# Fitting a minibinder to a DUF2288 protein

The surface that this binder came to cover was mostly helical, with a few strand and loop residues mixed in. It belonged to a DUF2288 domain-containing protein from Gammaproteobacteria. Every structure and outcome described here reflects how a predictive model saw the interface, and none was measured at the bench.

Target sequence: MDKPSTIESANTELHGQLLSQTAKVEWKELEKHFARGVVLVVSGHLDLIEVATAMSRDDKDQVSAWMTADHLAIASVGNAKDWQHRDPILWAVVAAPWVIVQERDALIS

The starting minibinder, 67 residues long: QRRFSARRYRRIDSGFLDFLERAQRRAKRRYRRRAAARGEPVSPFEELRFIAESVEDEVYERFADED

At each step, a script mutated the working design, meaning the best one so far. Mutations were carried forward only if the variant improved on it.

## Step 1: p.Pro44Asn

The calculation disfavored p.Pro44Asn, in the binder's second helix. Asparagine is more polar and flexible than proline, but neither this variant nor the starting design could be placed reliably on the target, so contacts offered no explanation. Pro44 stayed.

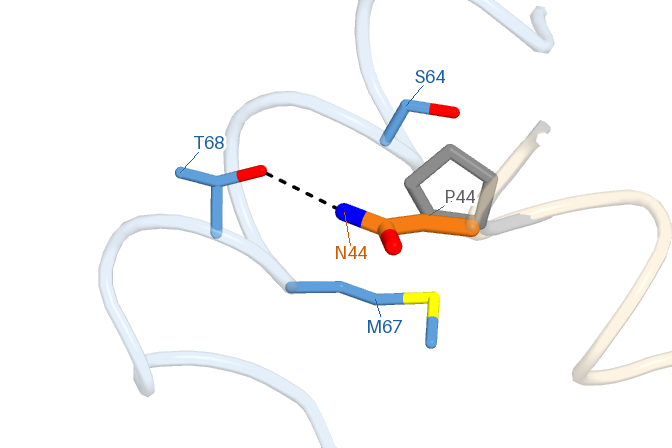
p.Pro44Asn, with the old side chain in gray, the new one in orange, and target Ser64, Met67 and Thr68 in blue. Dashes in these pictures mark polar contacts in a single prediction; the description keeps to bonds found in a majority of the models.

## Step 2: p.Ser14Glu and p.Ser43Gln

Together, p.Ser14Glu in the first helix and p.Ser43Gln in a loop were expected to help, and both were kept. The binder now had a credible position, with Glu14 forming a salt bridge to target Lys81, while Gln43 found no lasting partner. The charge pair may have helped orient the binder, although neither mutation was tested alone.

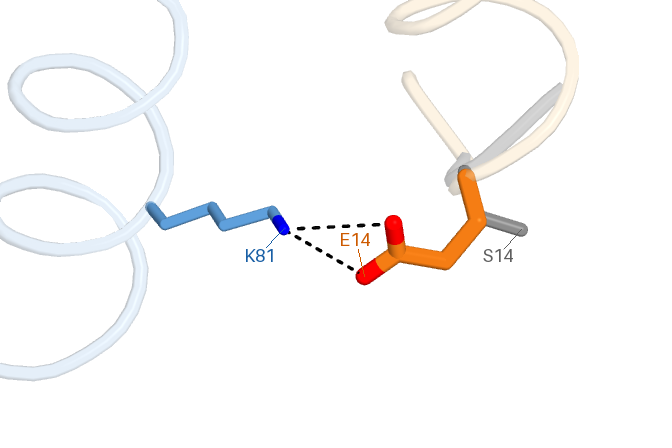
p.Ser14Glu beside target Lys81.

## Step 3: p.Glu46Asp

With p.Glu46Asp in the second helix, the variant was expected to be a stronger binder and became the working design. Glu46 already formed a salt bridge with target Lys60. Aspartate, one carbon shorter, preserved that bridge and also rested against the lysine, suggesting a snugger fit for the same charge.

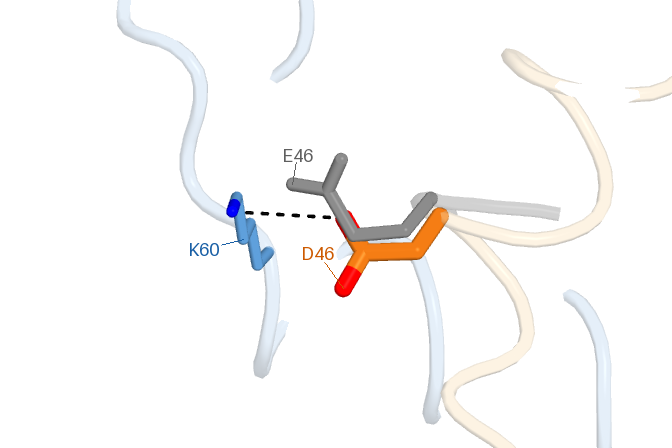
p.Glu46Asp next to target Lys60.

## Step 4: p.Leu48Tyr and p.Val59Ala

The second-helix pair p.Leu48Tyr and p.Val59Ala was expected to hurt and was dropped. Leu48 had nestled among target Leu40, Met67, Ile74 and Trp98. Tyrosine reached target Ala73 but lost Leu40 and Trp98, perhaps because its ring fitted this hydrophobic patch poorly. Position 59 only grazed target Ala35 either way. Elsewhere, binder Phe45 gained contact with target Met67, while binder Glu21 lost target Val77.

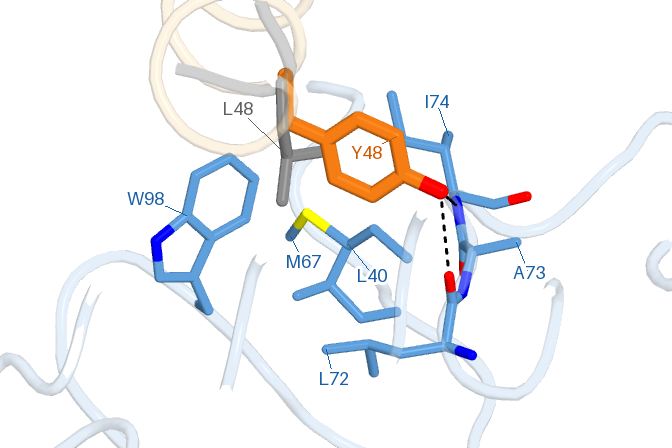
p.Leu48Tyr among target Leu40, Met67, Ala73, Ile74 and Trp98.

## Step 5: p.Ile12Glu and p.Ala52Ile

Combining p.Ile12Glu in a loop with p.Ala52Ile in the second helix was heavily disfavored by the calculation, and neither was kept. Ile12 had lain against target Trp27, Glu31, Phe34 and Ala35, and binder Ala52 against target Trp98. The variant had no dependable placement at all. Repulsion from target Glu31, crowding at the tryptophan, or both could have been responsible.

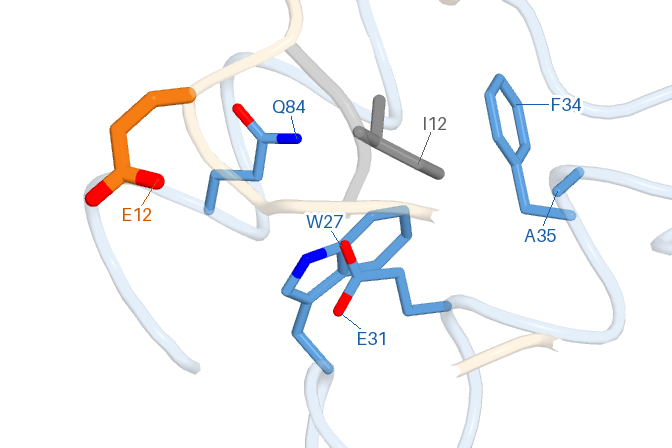
p.Ile12Glu, overlaid on the earlier design's pose, with target Trp27, Glu31, Phe34 and Ala35.

## Step 6: p.Arg11Lys and p.Leu17Trp

A weaker binder was expected from the loop mutation p.Arg11Lys plus p.Leu17Trp in the first helix, so the working design stood. Position 11 still just brushed target Glu31. Trp17 retained leucine's contacts with target Phe34, Val77 and Lys81 and added Trp27 and Ala80, while binder Phe4 and Tyr9 also gained contacts. Those gains left the outcome unexplained.

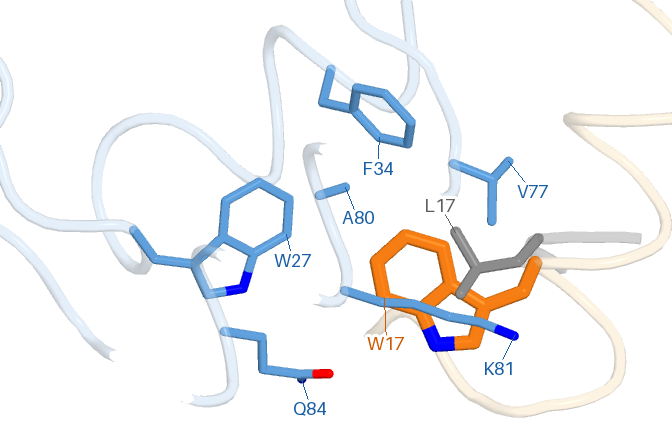
p.Leu17Trp with target Trp27, Phe34, Val77, Ala80 and Lys81.

## Step 7: p.Ile12Thr and p.Phe45Ser

The variant carrying p.Ile12Thr and the second-helix mutation p.Phe45Ser was disfavored by the calculation and discarded. Thr12 traded isoleucine's packing for an additional hydrogen bond to target Glu31. Ser45 added hydrogen bonds to target Ser64 and the Lys60 backbone, but gave up the ring's contacts with target Met55, Asp58 and Trp98. The new polar bonds apparently could not repay the lost packing.

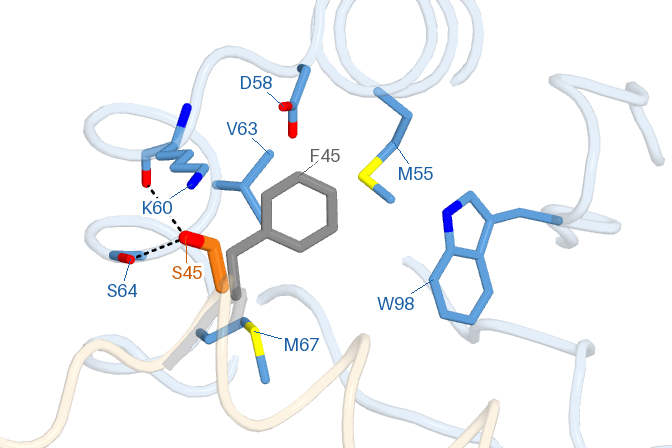
p.Phe45Ser with target Met55, Asp58, Lys60, Ser64 and Trp98.

## Step 8: p.Ile12Asn and p.Phe45Tyr

At the same positions, p.Ile12Asn and p.Phe45Tyr were expected to hurt, and the pair was set aside. Asn12 made no stable contact, losing even the backbone hydrogen bond to target Glu31. Tyr45 kept most of phenylalanine's packing and hydrogen-bonded to target Asp58, though it lost Trp98. Binder Phe4 picked up target Arg36. The disengaged position 12 seemed the likelier cost.

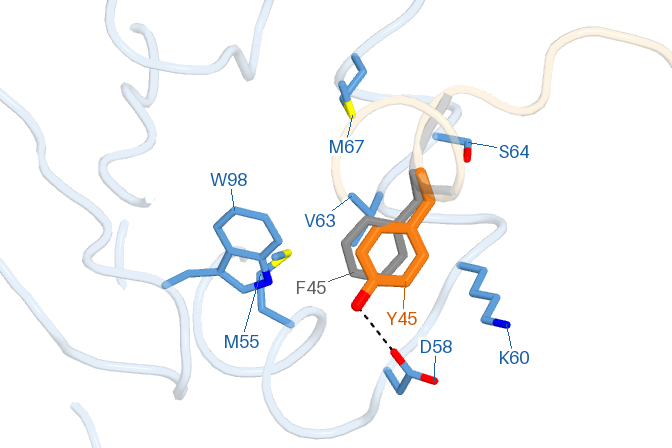
p.Phe45Tyr near target Met55, Asp58, Lys60, Val63 and Trp98.

## Step 9: p.Pro44Asp and p.Glu56Tyr

Introducing p.Pro44Asp and p.Glu56Tyr into the second helix was expected to give a far weaker binder, and both were abandoned. Pro44 had sat against target Ser64 and Met67, and binder Glu56 had formed a salt bridge with target Arg36. The variant could no longer be positioned with confidence, plausibly because it removed a nonpolar contact and a charge pair at once.

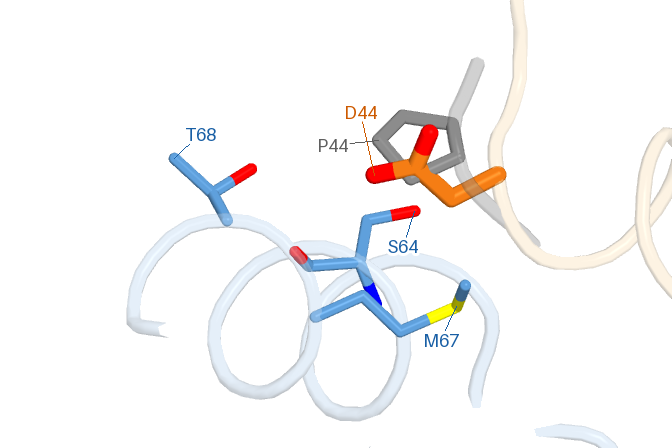
p.Pro44Asp alongside target Ser64, Met67 and Thr68.

## Step 10: p.Gln43Met and p.Glu56Asp

The mutations p.Gln43Met and p.Glu56Asp were disfavored by the calculation and went no further. Loop position 43 skimmed target Ser64 before and after, and the shorter Asp56 maintained the salt bridge to target Arg36. The contacts revealed no cause.

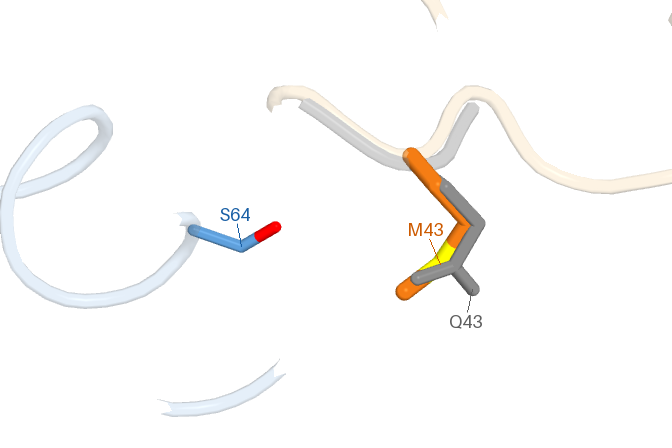
p.Gln43Met beside target Ser64.

## Step 11: p.Arg11Tyr and p.Leu17Ile

Pairing p.Arg11Tyr with p.Leu17Ile was expected to hurt, leaving the working design unchanged. Tyr11 remained at the fringe, near target Glu31. Ile17 held on to target Val77 but lost Phe34 and Lys81, and binder Ile12 also lost target Phe34. Isoleucine branches closer to the backbone than leucine, which may have spoiled the fit around that ring.

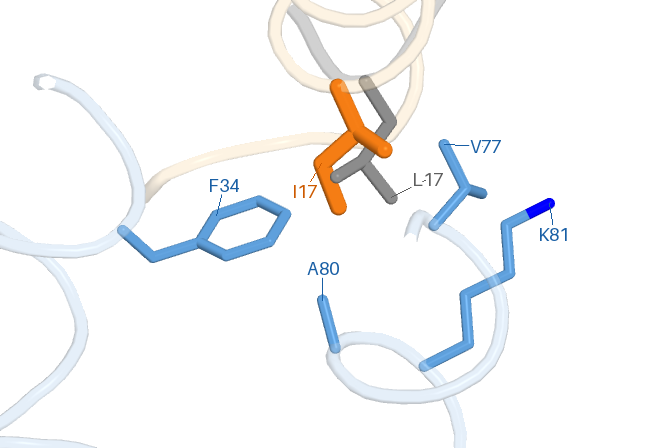
p.Leu17Ile with target Phe34, Val77, Ala80 and Lys81.

## Step 12: p.Leu20Trp and p.Phe45Tyr

The first-helix mutation p.Leu20Trp, joined by p.Phe45Tyr, was favored by the calculation, and both entered the working design. Leu20 had touched only target Phe34. Tryptophan covered target Phe34, Ala35 and Val77 and hydrogen-bonded to the backbone of the first two, a good match for a broad ring bearing an NH group.

Tyr45 again bonded to target Asp58, this time retaining Trp98. Binder Arg49 also reached target Trp98, while binder Ile12 lost target Ala35. The contrast with step 8 suggested that the accompanying mutation mattered, but left tyrosine's own contribution uncertain.

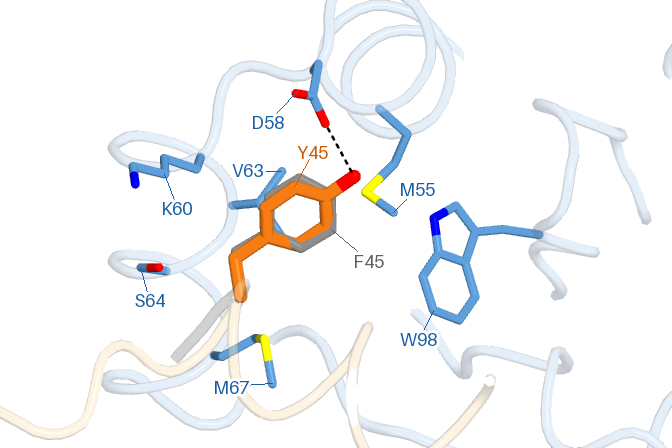
p.Phe45Tyr among target Met55, Asp58, Lys60, Val63 and Trp98.

## Step 13: p.Tyr45Glu and p.Asp46Lys

With p.Tyr45Glu and p.Asp46Lys, the design was expected to be a weaker binder, so neither was adopted. Glu45 lost the tyrosine's hydrogen bonds and most of its packing, and brought a negative charge close to target Asp58. Lys46 gave up the salt bridge to target Lys60. Both new charges appeared mismatched to their neighbors.

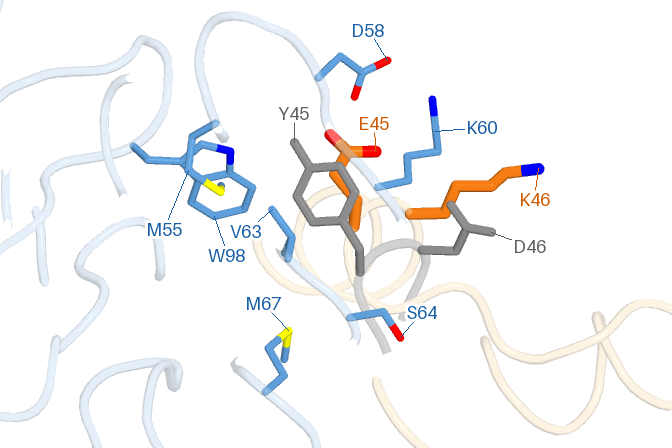
p.Tyr45Glu and p.Asp46Lys with target Met55, Asp58, Lys60 and Trp98.

## Step 14: p.Gln24Tyr

On its own, p.Gln24Tyr in the first helix was expected to help, and it was retained. Glutamine had made only glancing contact with target Gly37 and Ile74, whereas tyrosine settled against Ile74. An aromatic face probably suited that hydrophobic strand residue better than a polar amide did.

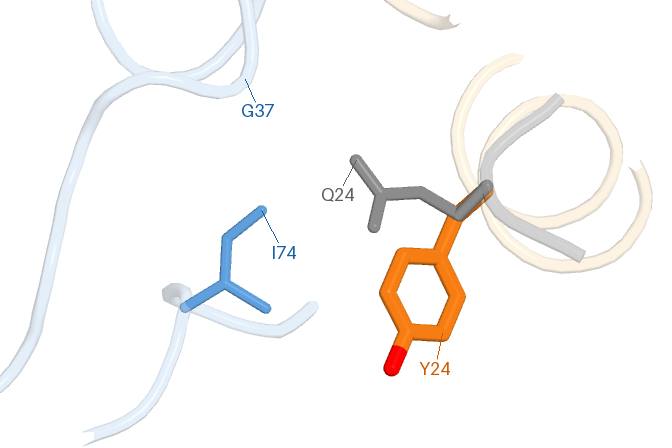
p.Gln24Tyr near target Gly37 and Ile74.

## Step 15: p.Ala52Ser and p.Val55Ile

Two second-helix mutations, p.Ala52Ser and p.Val55Ile, were favored by the calculation and carried forward. Ser52 stayed against target Trp98 and added a hydrogen bond to the backbone of target Gly37. Position 55 still only brushed target Ala35, Arg36 and Gly37. Serine's small hydroxyl offered the more visible explanation, though isoleucine may have contributed.

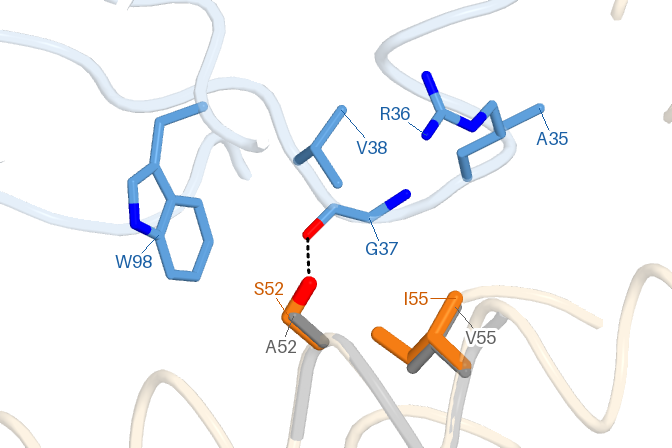
p.Ala52Ser and p.Val55Ile with target Ala35, Arg36, Gly37 and Trp98.

## Step 16: p.Ser5Ala and p.Ala6Gln

The loop mutations p.Ser5Ala and p.Ala6Gln were expected to make little difference and were not kept. Neither position engaged the target consistently before or after, which fitted the neutral result.

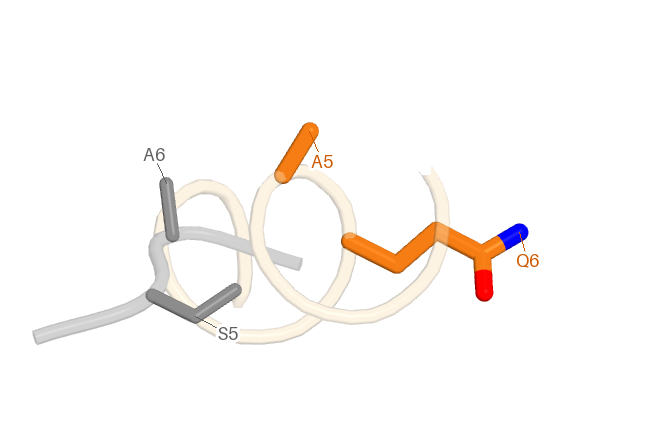
p.Ser5Ala and p.Ala6Gln, with the old binder overlaid on the new pose and no target residue near enough to draw.

## The final design

The best design overall emerged from step 15. It had a confidently predicted interface and was expected to be a far stronger binder than the start. It carried p.Ser14Glu, p.Leu20Trp, p.Gln24Tyr, p.Ser43Gln, p.Phe45Tyr, p.Glu46Asp, p.Ala52Ser and p.Val55Ile, although the salt bridge from step 2 was no longer among its contacts.

Final sequence: QRRFSARRYRRIDEGFLDFWERAYRRAKRRYRRRAAARGEPVQPYDELRFISESIEDEVYERFADED

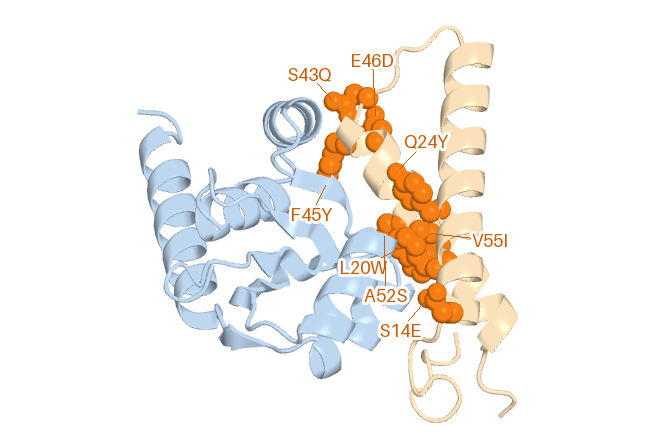
The final complex, with the target in pale blue, the binder in pale orange and side chains that differ from the start as orange spheres.

## What this target wants from a binder

Along the binder's first helix and the loop before it, the predictions favored hydrophobic Ile12, Leu17 and Trp20 over the target patch around Trp27, Phe34 and Val77, with aromatic Tyr24 on target Ile74.

On the second helix, they favored compact Pro44 against target Met67, an aromatic ring at 45 against target Met55 and Val63, and aliphatic Leu48 and small Ser52 beside target Trp98. Two binder acids, Asp46 and Glu56, complemented target Lys60 and Arg36.

The predictions disfavored variants with polar residues at binder position 12, replacements for Leu17, Pro44, Leu48 or Glu56, no ring at 45, bulk at 52, or like charges facing target Asp58 and Lys60. Most of those mutations came in pairs, so individual blame remained tentative. Overall, matching shape and charge appeared to count for more than simply adding contacts.